The target was a HIT (histidine triad) domain-containing protein from Chloroflexota bacteria.

Target sequence: MSDDTFVPIINGDAPGKIIARDVIRRFAIIESLHPEAAVHWLAVPYEPVPSIEELEENNRERFLDLVEFAVSEAKAQATDYPELGLGFTIKFHFGAFETVPHAKLHILSSE

The starting design was a minibinder of 91 residues: MAEEELEELLDFLEELKDSGYKVEYREEDGEKYIIVYERDNEDEDEDALLKVSFVPPSDDGPGLIIELSFRNKEDREERLNLFFRLWNRIR

Backbone model:
């Protein structure tokens, strides 16, 4: 079984900062190791689906739920991370841009 | 990019222009991208609300990046609507 970068972090078996979880729907917000903004987080499902294309193709409702989760958490976390209150971006990578296999949405503050 | 996908993208861009969005197309350093701004306004420092970046076809196929920018919670429905209108046309 090839290793998934995010599953060990989600399970607490590898180091990583978990910002938030939806334990019922099995989503997590994880801090990016290579931030491009003051806030740079990754919204991921617990399951190791290789890409957001595949997630959407397999279960469109689950993909939509992940998008809603990312947006809702970015807004909810603005209390503790004021940079998000100034604005944020959800970034979707498709095709050749997906270099780490695991469906993820990027959350970036405007600053 | 398949010819039908390009036609759908161009149609989508025209719909956005007809709805009052400012739409730009740029090529920089071999990258091609489309930028959609908030509706016609006077501010030249406006942030993009939607950006679509393309990578030419390769051995692994084409690449695409979509960026949705939010200023506040009331933008959620508009931004998600734009995303799904785009996605339904190009997937």

The site on the target combined a strand, Phe88 to Phe94, with a helical surface carrying both hydrophobic residues (Phe63, Leu64, Val71) and charged ones (Glu56, Arg60, Glu68, Lys75). The binder's fourth strand paired with the target strand through backbone hydrogen bonds, while its second helix lay against the helical surface.

Nothing was measured in a laboratory: the structures and the effect of every swap came from computational prediction. Each candidate was made by swapping binder residues in the running best, initially the starting design, and was compared with it.

## Candidate 1: Glu67Ile/Phe83Tyr

The binder's Glu67 lay against target Thr89 and Lys91, and its Phe83 against target Phe63 and Phe92. The candidate was predicted to bind far worse, with no reliable placement on the target. Losing an acid beside a lysine or pushing a hydroxyl among hydrophobic rings could each have been costly.

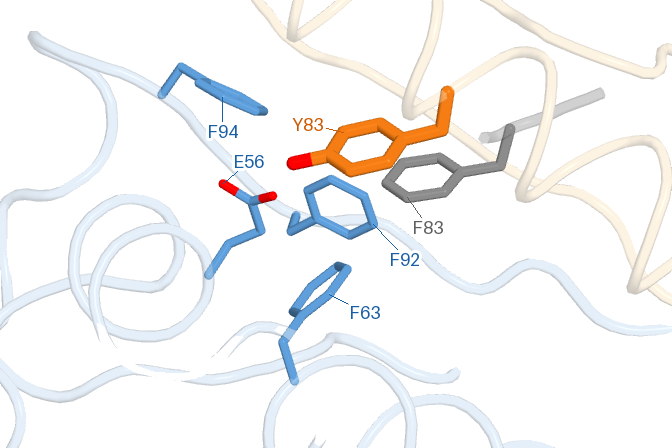
Phe83Tyr, with the old side chain gray, the new one orange, and target Glu56, Phe63, Phe92 and Phe94 blue. Each close-up shows one of several predicted models, with close polar atoms joined by dashes; a bond that most other predictions lack is treated as absent in the text.

## Candidate 2: Gly63Leu/Leu64Ile

Early in the binder's pairing strand, Gly63 grazed target Phe94 through Phe97, while Leu64 met target Phe94 through both backbone and side chain. These swaps were predicted to impair binding. Ile64 kept the backbone hydrogen bond but not the packing, and binder Arg76 lost touch with target Val71. Leucine may also have restricted a backbone shape that glycine allowed.

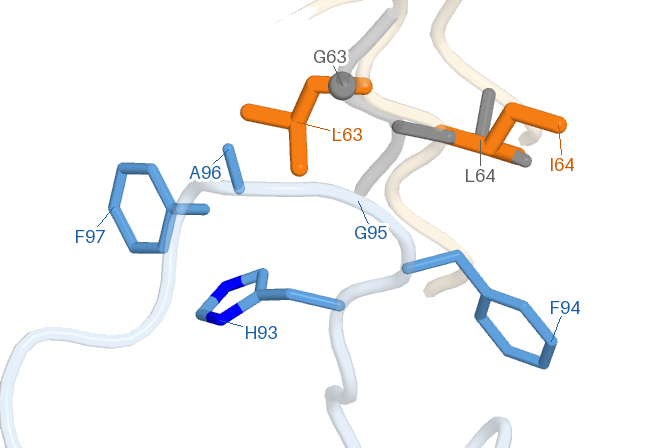
Gly63Leu and Leu64Ile beside target His93 through Phe97.

## Candidate 3: Pro62Gly/Gly63Leu

Binder Pro62, in the loop just before the lightly contacting Gly63, made a backbone hydrogen bond with target Ala96. Predicted binding was far worse, and the complex was too uncertain to read. Proline stiffens a backbone and glycine frees it, so replacing both may have distorted the entry into the strand.

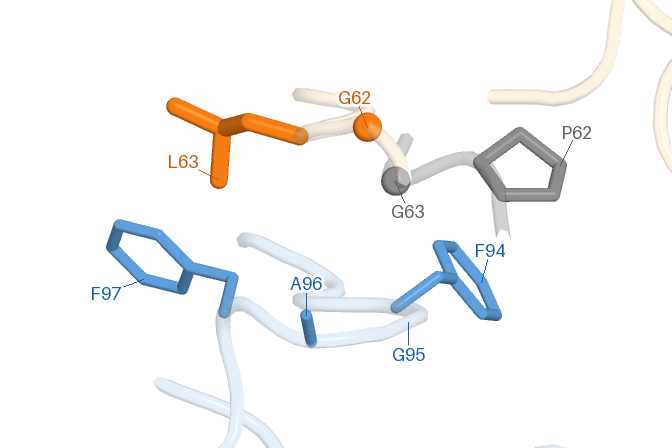
Pro62Gly and Gly63Leu near target Phe94 through Phe97.

## Candidate 4: Gly63Leu/Leu68Ala

Binder Gly63 skimmed the target around Gly95, and binder Leu68 paired its backbone with target Ile90. The combination was predicted to impair binding severely, leaving no dependable arrangement of the chains. Alanine can make the same backbone bonds, but it favors strands less and fills less space, which perhaps added to any cost of losing the glycine.

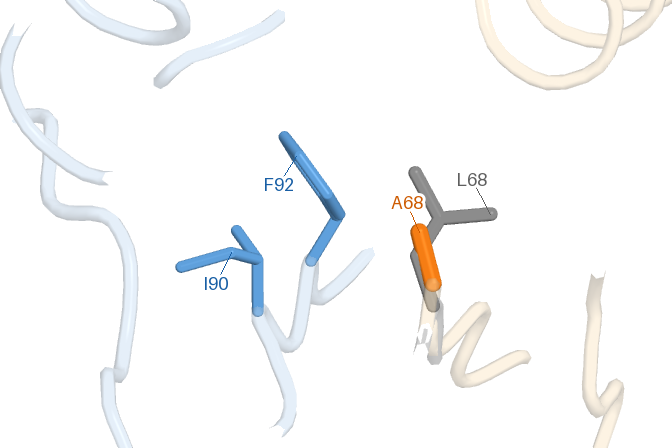
Leu68Ala with target Ile90 and Phe92.

## Candidate 5: Glu67Ile/Phe70Met

Binder Glu67 touched target Thr89 and Lys91. Binder Phe70 nestled among target Val71, Phe88 and Ile90, and bonded to the backbone of that Phe88. This candidate was predicted to bind much worse, and its contacts could not be trusted. A flexible methionine may replace a flat ring poorly, although Glu67Ile, shared with candidate 1, was equally suspect.

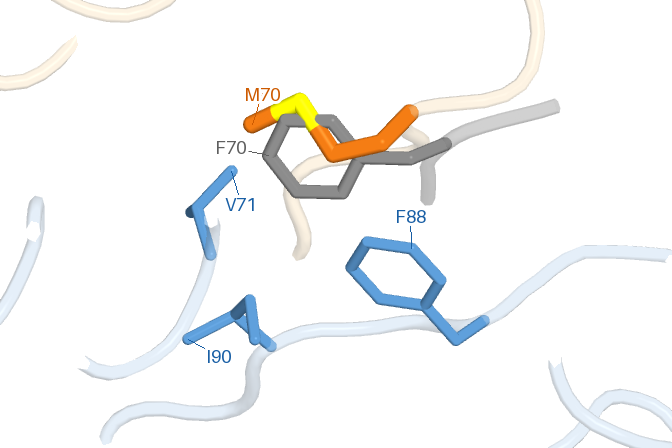
Phe70Met among target Val71, Phe88 and Ile90.

## Candidate 6: Leu68Ile/Phe70Glu

The binder's Leu68 and Phe70 paired with target Ile90 and Phe88, respectively. Replacing them was predicted to impair binding greatly, and no clear binding mode emerged. The likeliest cause was the glutamate, since a charge in a hydrophobic patch gives up water without gaining a partner.

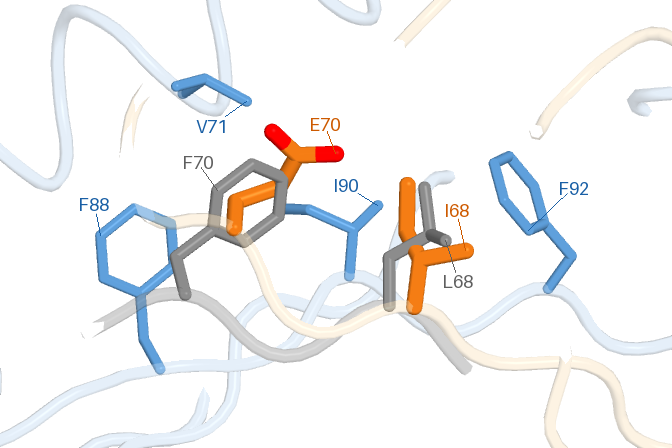
Leu68Ile and Phe70Glu with target Val71, Phe88, Ile90 and Phe92.

## Candidate 7: Val55Ala/Ile66Glu/Glu67Ile

Val55, on the binder's third strand, touched target Phe97. Binder Ile66 rested on target Phe92 and Phe94, and binder Glu67 on target Thr89 and Lys91. Binding was predicted to be far worse, with the binder's position unresolved. A charge against aromatic rings probably hurt, though the other swaps could have contributed.

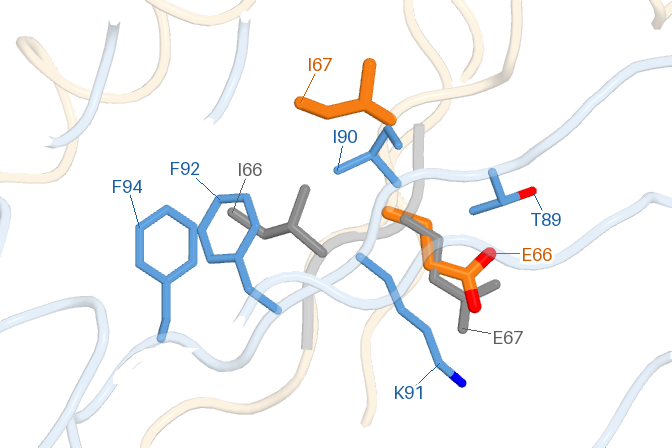
Ile66Glu and Glu67Ile opposite target Thr89 through Phe92 and Phe94.

## Candidate 8: Leu68Phe/Asn88Ser

Binder Leu68 was backbone-bonded to target Ile90, and Asn88 on the binder's second helix hydrogen-bonded to target Arg60. The pair was predicted to impair binding. Phe68 gained packing against target Val67 and Ile90, but binder Ile66 lost target Phe94, binder Phe70 lost target Ile90, and the short Ser88 hardly reached the arginine. The new ring may have crowded out its neighbors.

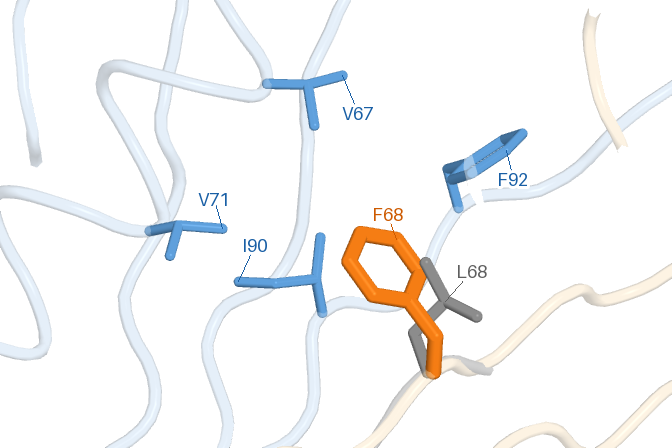
Leu68Phe with target Val67, Val71, Ile90 and Phe92.

## Candidate 9: Ile65Arg/Glu67Tyr/Phe70Tyr

Along the binder strand, Ile65 contacted target Lys91, His93 and Phe97; Glu67 contacted target Thr89 and Lys91; and Phe70 filled the patch around target Phe88. The candidate was predicted to bind worse. Both tyrosines preserved the old contacts, but Arg65 no longer packed against target Lys91. Adding a positive charge and removing a negative one near that lysine was plausibly unfavorable.

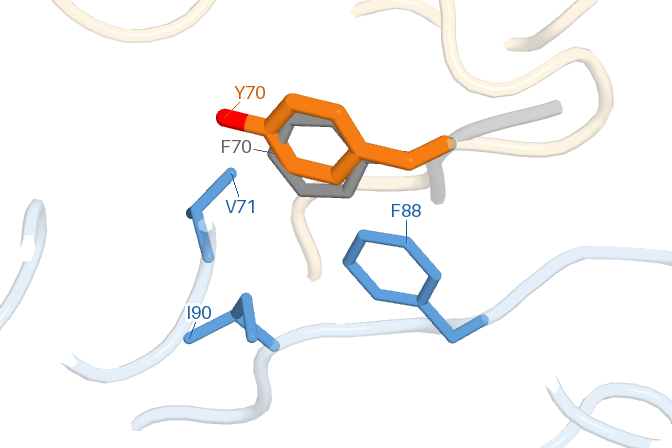
Phe70Tyr beside target Val71, Phe88 and Ile90.

## Candidate 10: Asp29Asn/Leu64Ile/Ser69Thr

Binder Asp29 sat in a loop without lasting target contact, Leu64 met target Phe94, and Ser69 hydrogen-bonded to target Thr89. Predicted binding was essentially unchanged, so the swaps were not kept. Ile64 and Thr69 reproduced the earlier contacts, as conservative replacements often do.

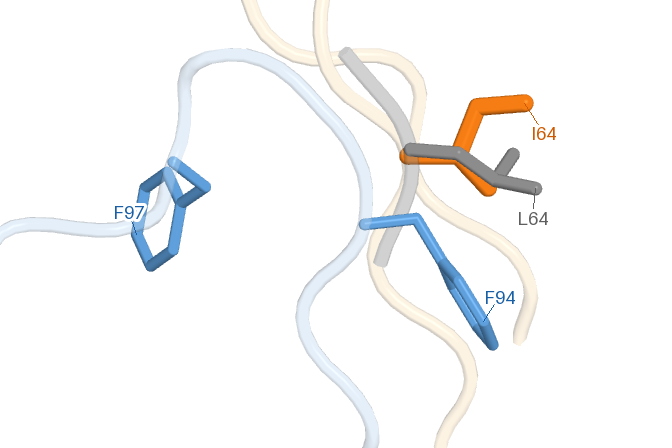
Leu64Ile with target Phe94 and Phe97.

## Candidate 11: Ser69Thr/Trp87Arg

Binder Ser69 bonded to target Thr89, while Trp87, late in the binder's second helix, leaned on target Glu56 and Phe94. The swaps were predicted to improve binding, and this candidate became the running best.

Arg87 stayed against target Phe94 and formed salt bridges with target Glu53, Glu56 and Glu57, although binder Asn88 and Arg91 lost their polar links to the target. Arginine probably suited this spot because its hydrocarbon stem can lie on a ring while its charged tip reaches acids. Thr69 kept its hydrogen bond and had been part of the neutral candidate 10, which pointed toward Arg87 without isolating it.

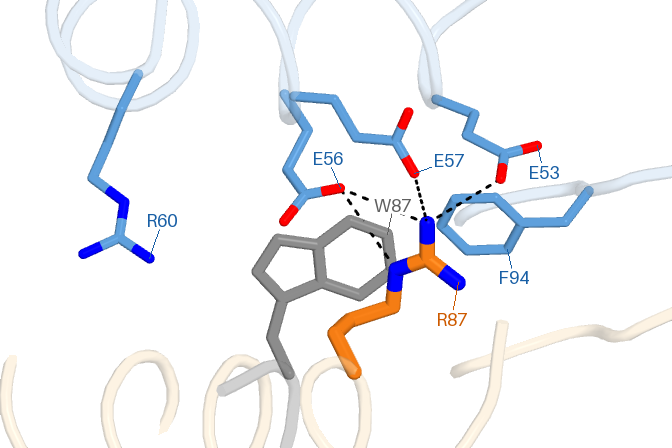
Trp87Arg with target Glu53, Glu56, Glu57, Arg60 and Phe94.

## Candidate 12: Glu5Lys/Glu67Asp

Glu5, in the binder's first helix, had no stable target contact, whereas binder Glu67 lay across target Thr89 and Lys91. This candidate was predicted to bind better, and both swaps were carried forward. Asp67 retained the packing and added a salt bridge to target Lys91, suggesting that the shorter acid placed its charge better. Binder Asn88 also regained its bond to target Arg60, while binder Pro62 lost its bond to target Ala96. A longer-range contribution from Lys5 remained possible.

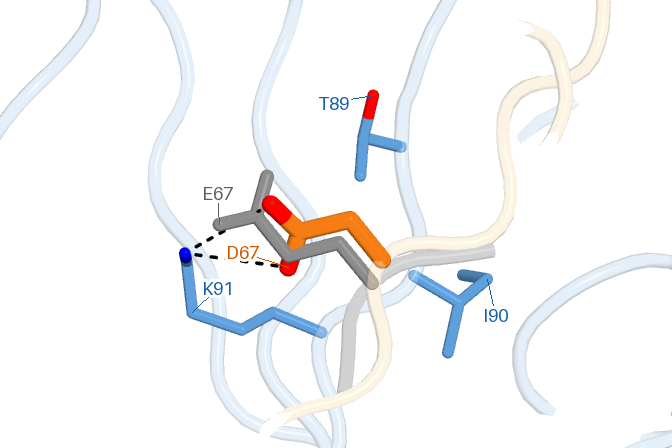
Glu67Asp facing target Thr89, Ile90 and Lys91.

## Candidate 13: Gly61Thr/Leu64Ile

The binder's loop residue Gly61 made no persistent contact, and its Leu64 adjoined target Phe94. The swaps were predicted to leave binding about the same, and the running best stood. Thr61 only brushed target Ala96, and Ile64 kept the backbone bond without the packing, suggesting that this packing mattered little.

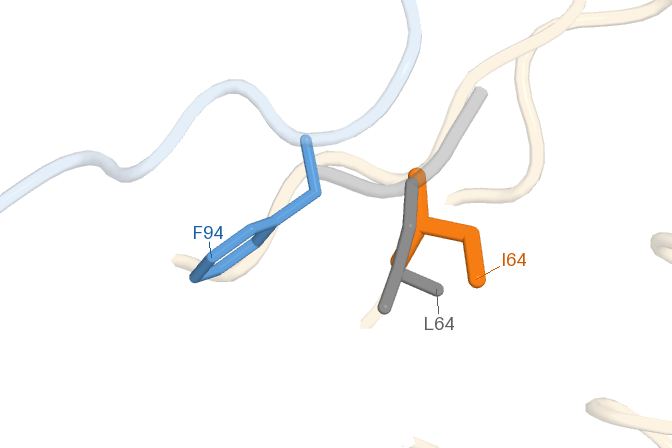
Leu64Ile next to target Phe94.

## Candidate 14: Lys73Leu/Arg87His

Binder Lys73, in a loop, lightly touched target Lys75; binder Arg87 formed a salt bridge with target Glu56 and rested on target Phe94. Worse binding was predicted. Leu73 gained packing on target Lys75, Ala78 and Gly85, but the largely neutral His87 replaced the salt bridge with a hydrogen bond, and binder Arg76 lost its bridge to target Glu68. Extra packing apparently did not repay the lost charge pairing.

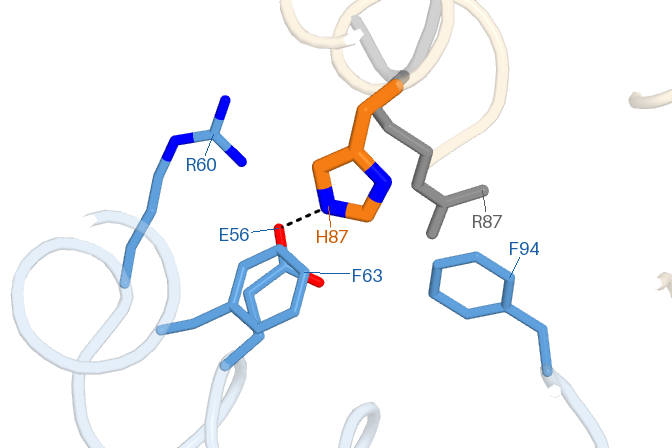
Arg87His with target Glu56, Arg60, Phe63 and Phe94.

## Candidate 15: Gly63Tyr/Ile66Leu

Binder Gly63 made glancing contact with target Phe94, Gly95 and Phe97, and binder Ile66 sat against target Phe92 and Phe94. The swaps were predicted to impair binding sharply, with no credible complex to inspect. Bulk at position 63 was again a possible cause, as was losing isoleucine's strand-favoring branch near the backbone.

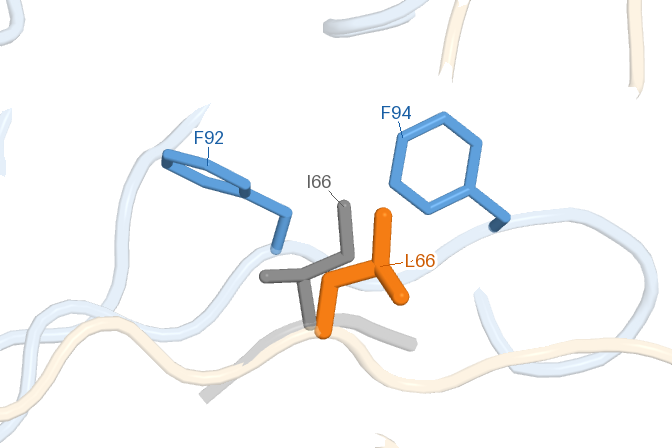
Ile66Leu beside target Phe92 and Phe94.

## Candidate 16: Asp45Pro/Leu64Ile/Arg76Gln

In the binder, loop residue Asp45 lacked a regular target partner and Leu64 met target Phe94. Arg76, early in the second helix, bridged to target Glu68, hydrogen-bonded to target Ser72 and touched target Val71. Together the swaps were predicted to improve binding, giving a new running best.

Gln76 gave up those polar bonds and packed against target Val71 and Lys75, while binder Phe84 gained target Val67. A neutral side chain may have eased repulsion from the lysine, or Pro45 may have steadied its loop. Ile64, which kept its backbone bond, had brought no evident gain in earlier candidates.

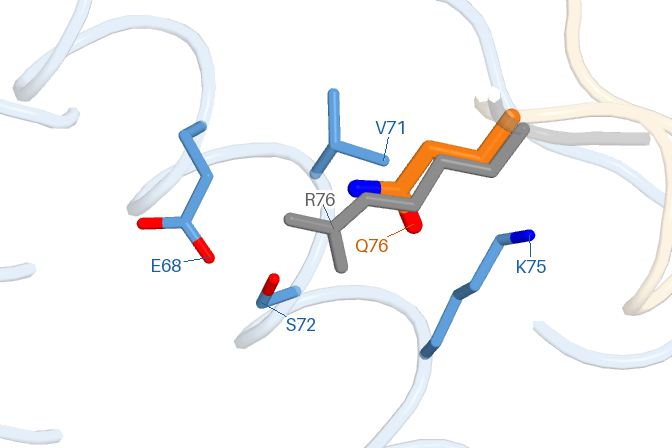
Arg76Gln with target Glu68, Val71, Ser72 and Lys75.

## Candidate 17: Asn72Leu/Arg87Glu

The binder's loop residue Asn72 made a backbone hydrogen bond to target Lys75, and its Arg87 paired with target Glu56. This candidate was predicted to bind far worse. Glu87 found a salt bridge with target Arg60 but sat close to the like-charged target Glu56, a probable source of repulsion. Leu72 traded the hydrogen bond for packing, and binder Asp75 lost its bridge to target Lys75.

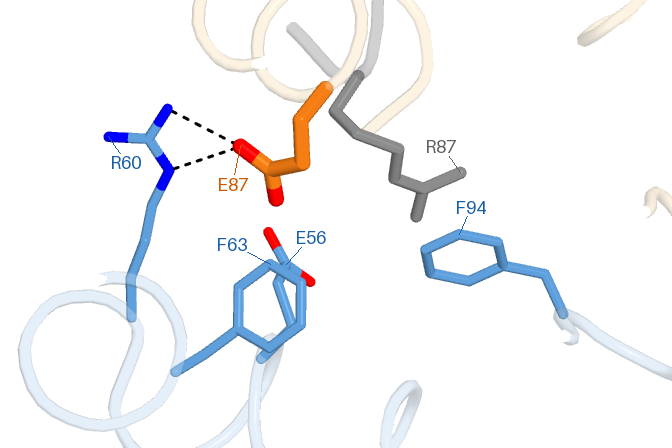
Arg87Glu among target Glu56, Arg60, Phe63 and Phe94.

## Candidate 18: Leu50Val/Pro62Val

Leu50, on the binder's third strand, had no sustained target contact, and binder Pro62 only grazed target Gly95. The swaps were predicted to impair binding. Neither valine engaged the target much, so their own contacts did not explain the result. Binder Asn72 and Asp75 lost their bonds to target Lys75, possibly reflecting a shift in the fold.

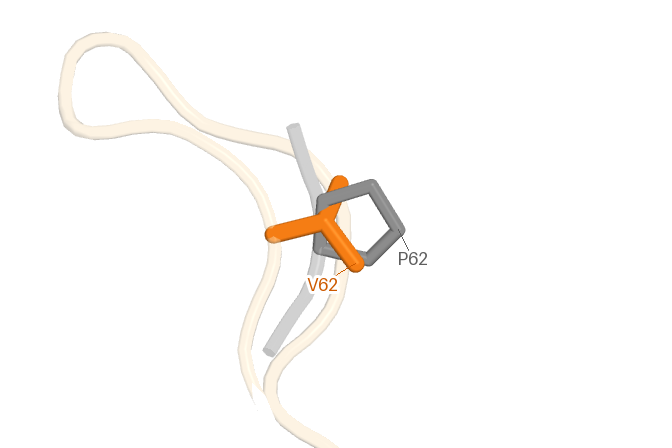
Pro62Val, with no target residue near enough to be drawn.

## Candidate 19: Phe70Tyr/Arg87Asn

Binder Phe70 contacted target Val71, Phe88 and Ile90, and binder Arg87 contacted target Glu56 and Phe94. The prediction was for much worse binding. Tyr70 lost target Ile90, and Asn87 offered only a hydrogen bond to target Glu56. Asparagine lacks arginine's charge and reach, so both ends of the interface probably suffered.

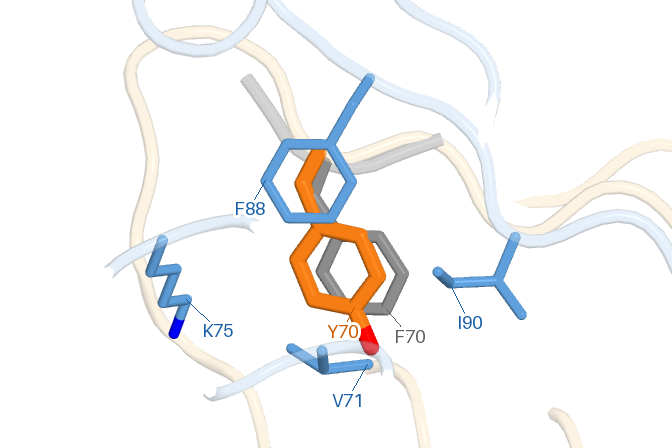
Phe70Tyr with target Val71, Lys75, Phe88 and Ile90.

## The resulting design

The overall best was candidate 16, carrying Glu5Lys/Asp45Pro/Leu64Ile/Glu67Asp/Ser69Thr/Arg76Gln/Trp87Arg. It was predicted to bind far better than the start, with a confidently modelled interface.

Final sequence: MAEEKLEELLDFLEELKDSGYKVEYREEDGEKYIIVYERDNEDEPEDALLKVSFVPPSDDGPGIIIDLTFRNKEDQEERLNLFFRLRNRIR

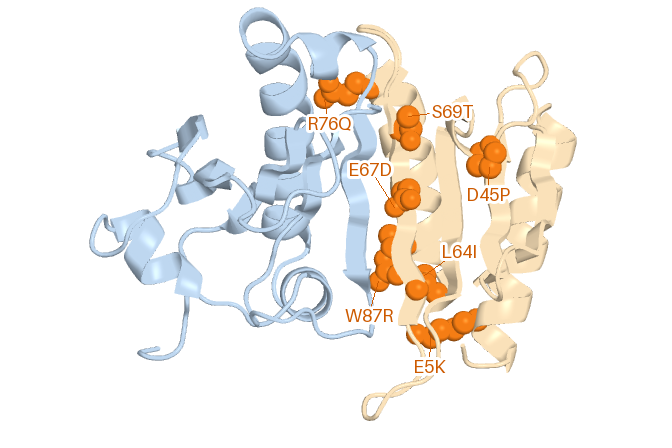
The final complex, with the target pale blue, the binder pale orange, and side chains that differ from the start as orange spheres.

## What this target wants

The predictions favored a binder strand whose positions 64, 66, 68 and 70 paired with the backbone of target Phe94, Phe92, Ile90 and Phe88. Binder Ile66, Leu68 and Phe70 supplied hydrophobic packing, and position 64 accepted leucine or isoleucine. On the strand's other face, the favored design set Ile65 against target Lys91 and His93, a short acid at 67 beside that lysine, and a hydroxyl at 69 beside target Thr89.

On the binder helix, the predictions favored a long, positive side chain at 87, reaching target Glu56 and Phe94. Binder Phe83 and Phe84 covered the neighboring hydrophobic surface, Asn88 bonded to target Arg60, and neutral Gln76 fitted near target Lys75.

The predictions argued against acids at binder positions 66, 70 or 87, bulk in place of Gly63, isoleucine at 67, and replacing Pro62 or Phe70. Those swaps all came with others, so each warning is an inference. Added hydrophobic contact did not improve predicted binding where existing packing or salt bridges were lost alongside it.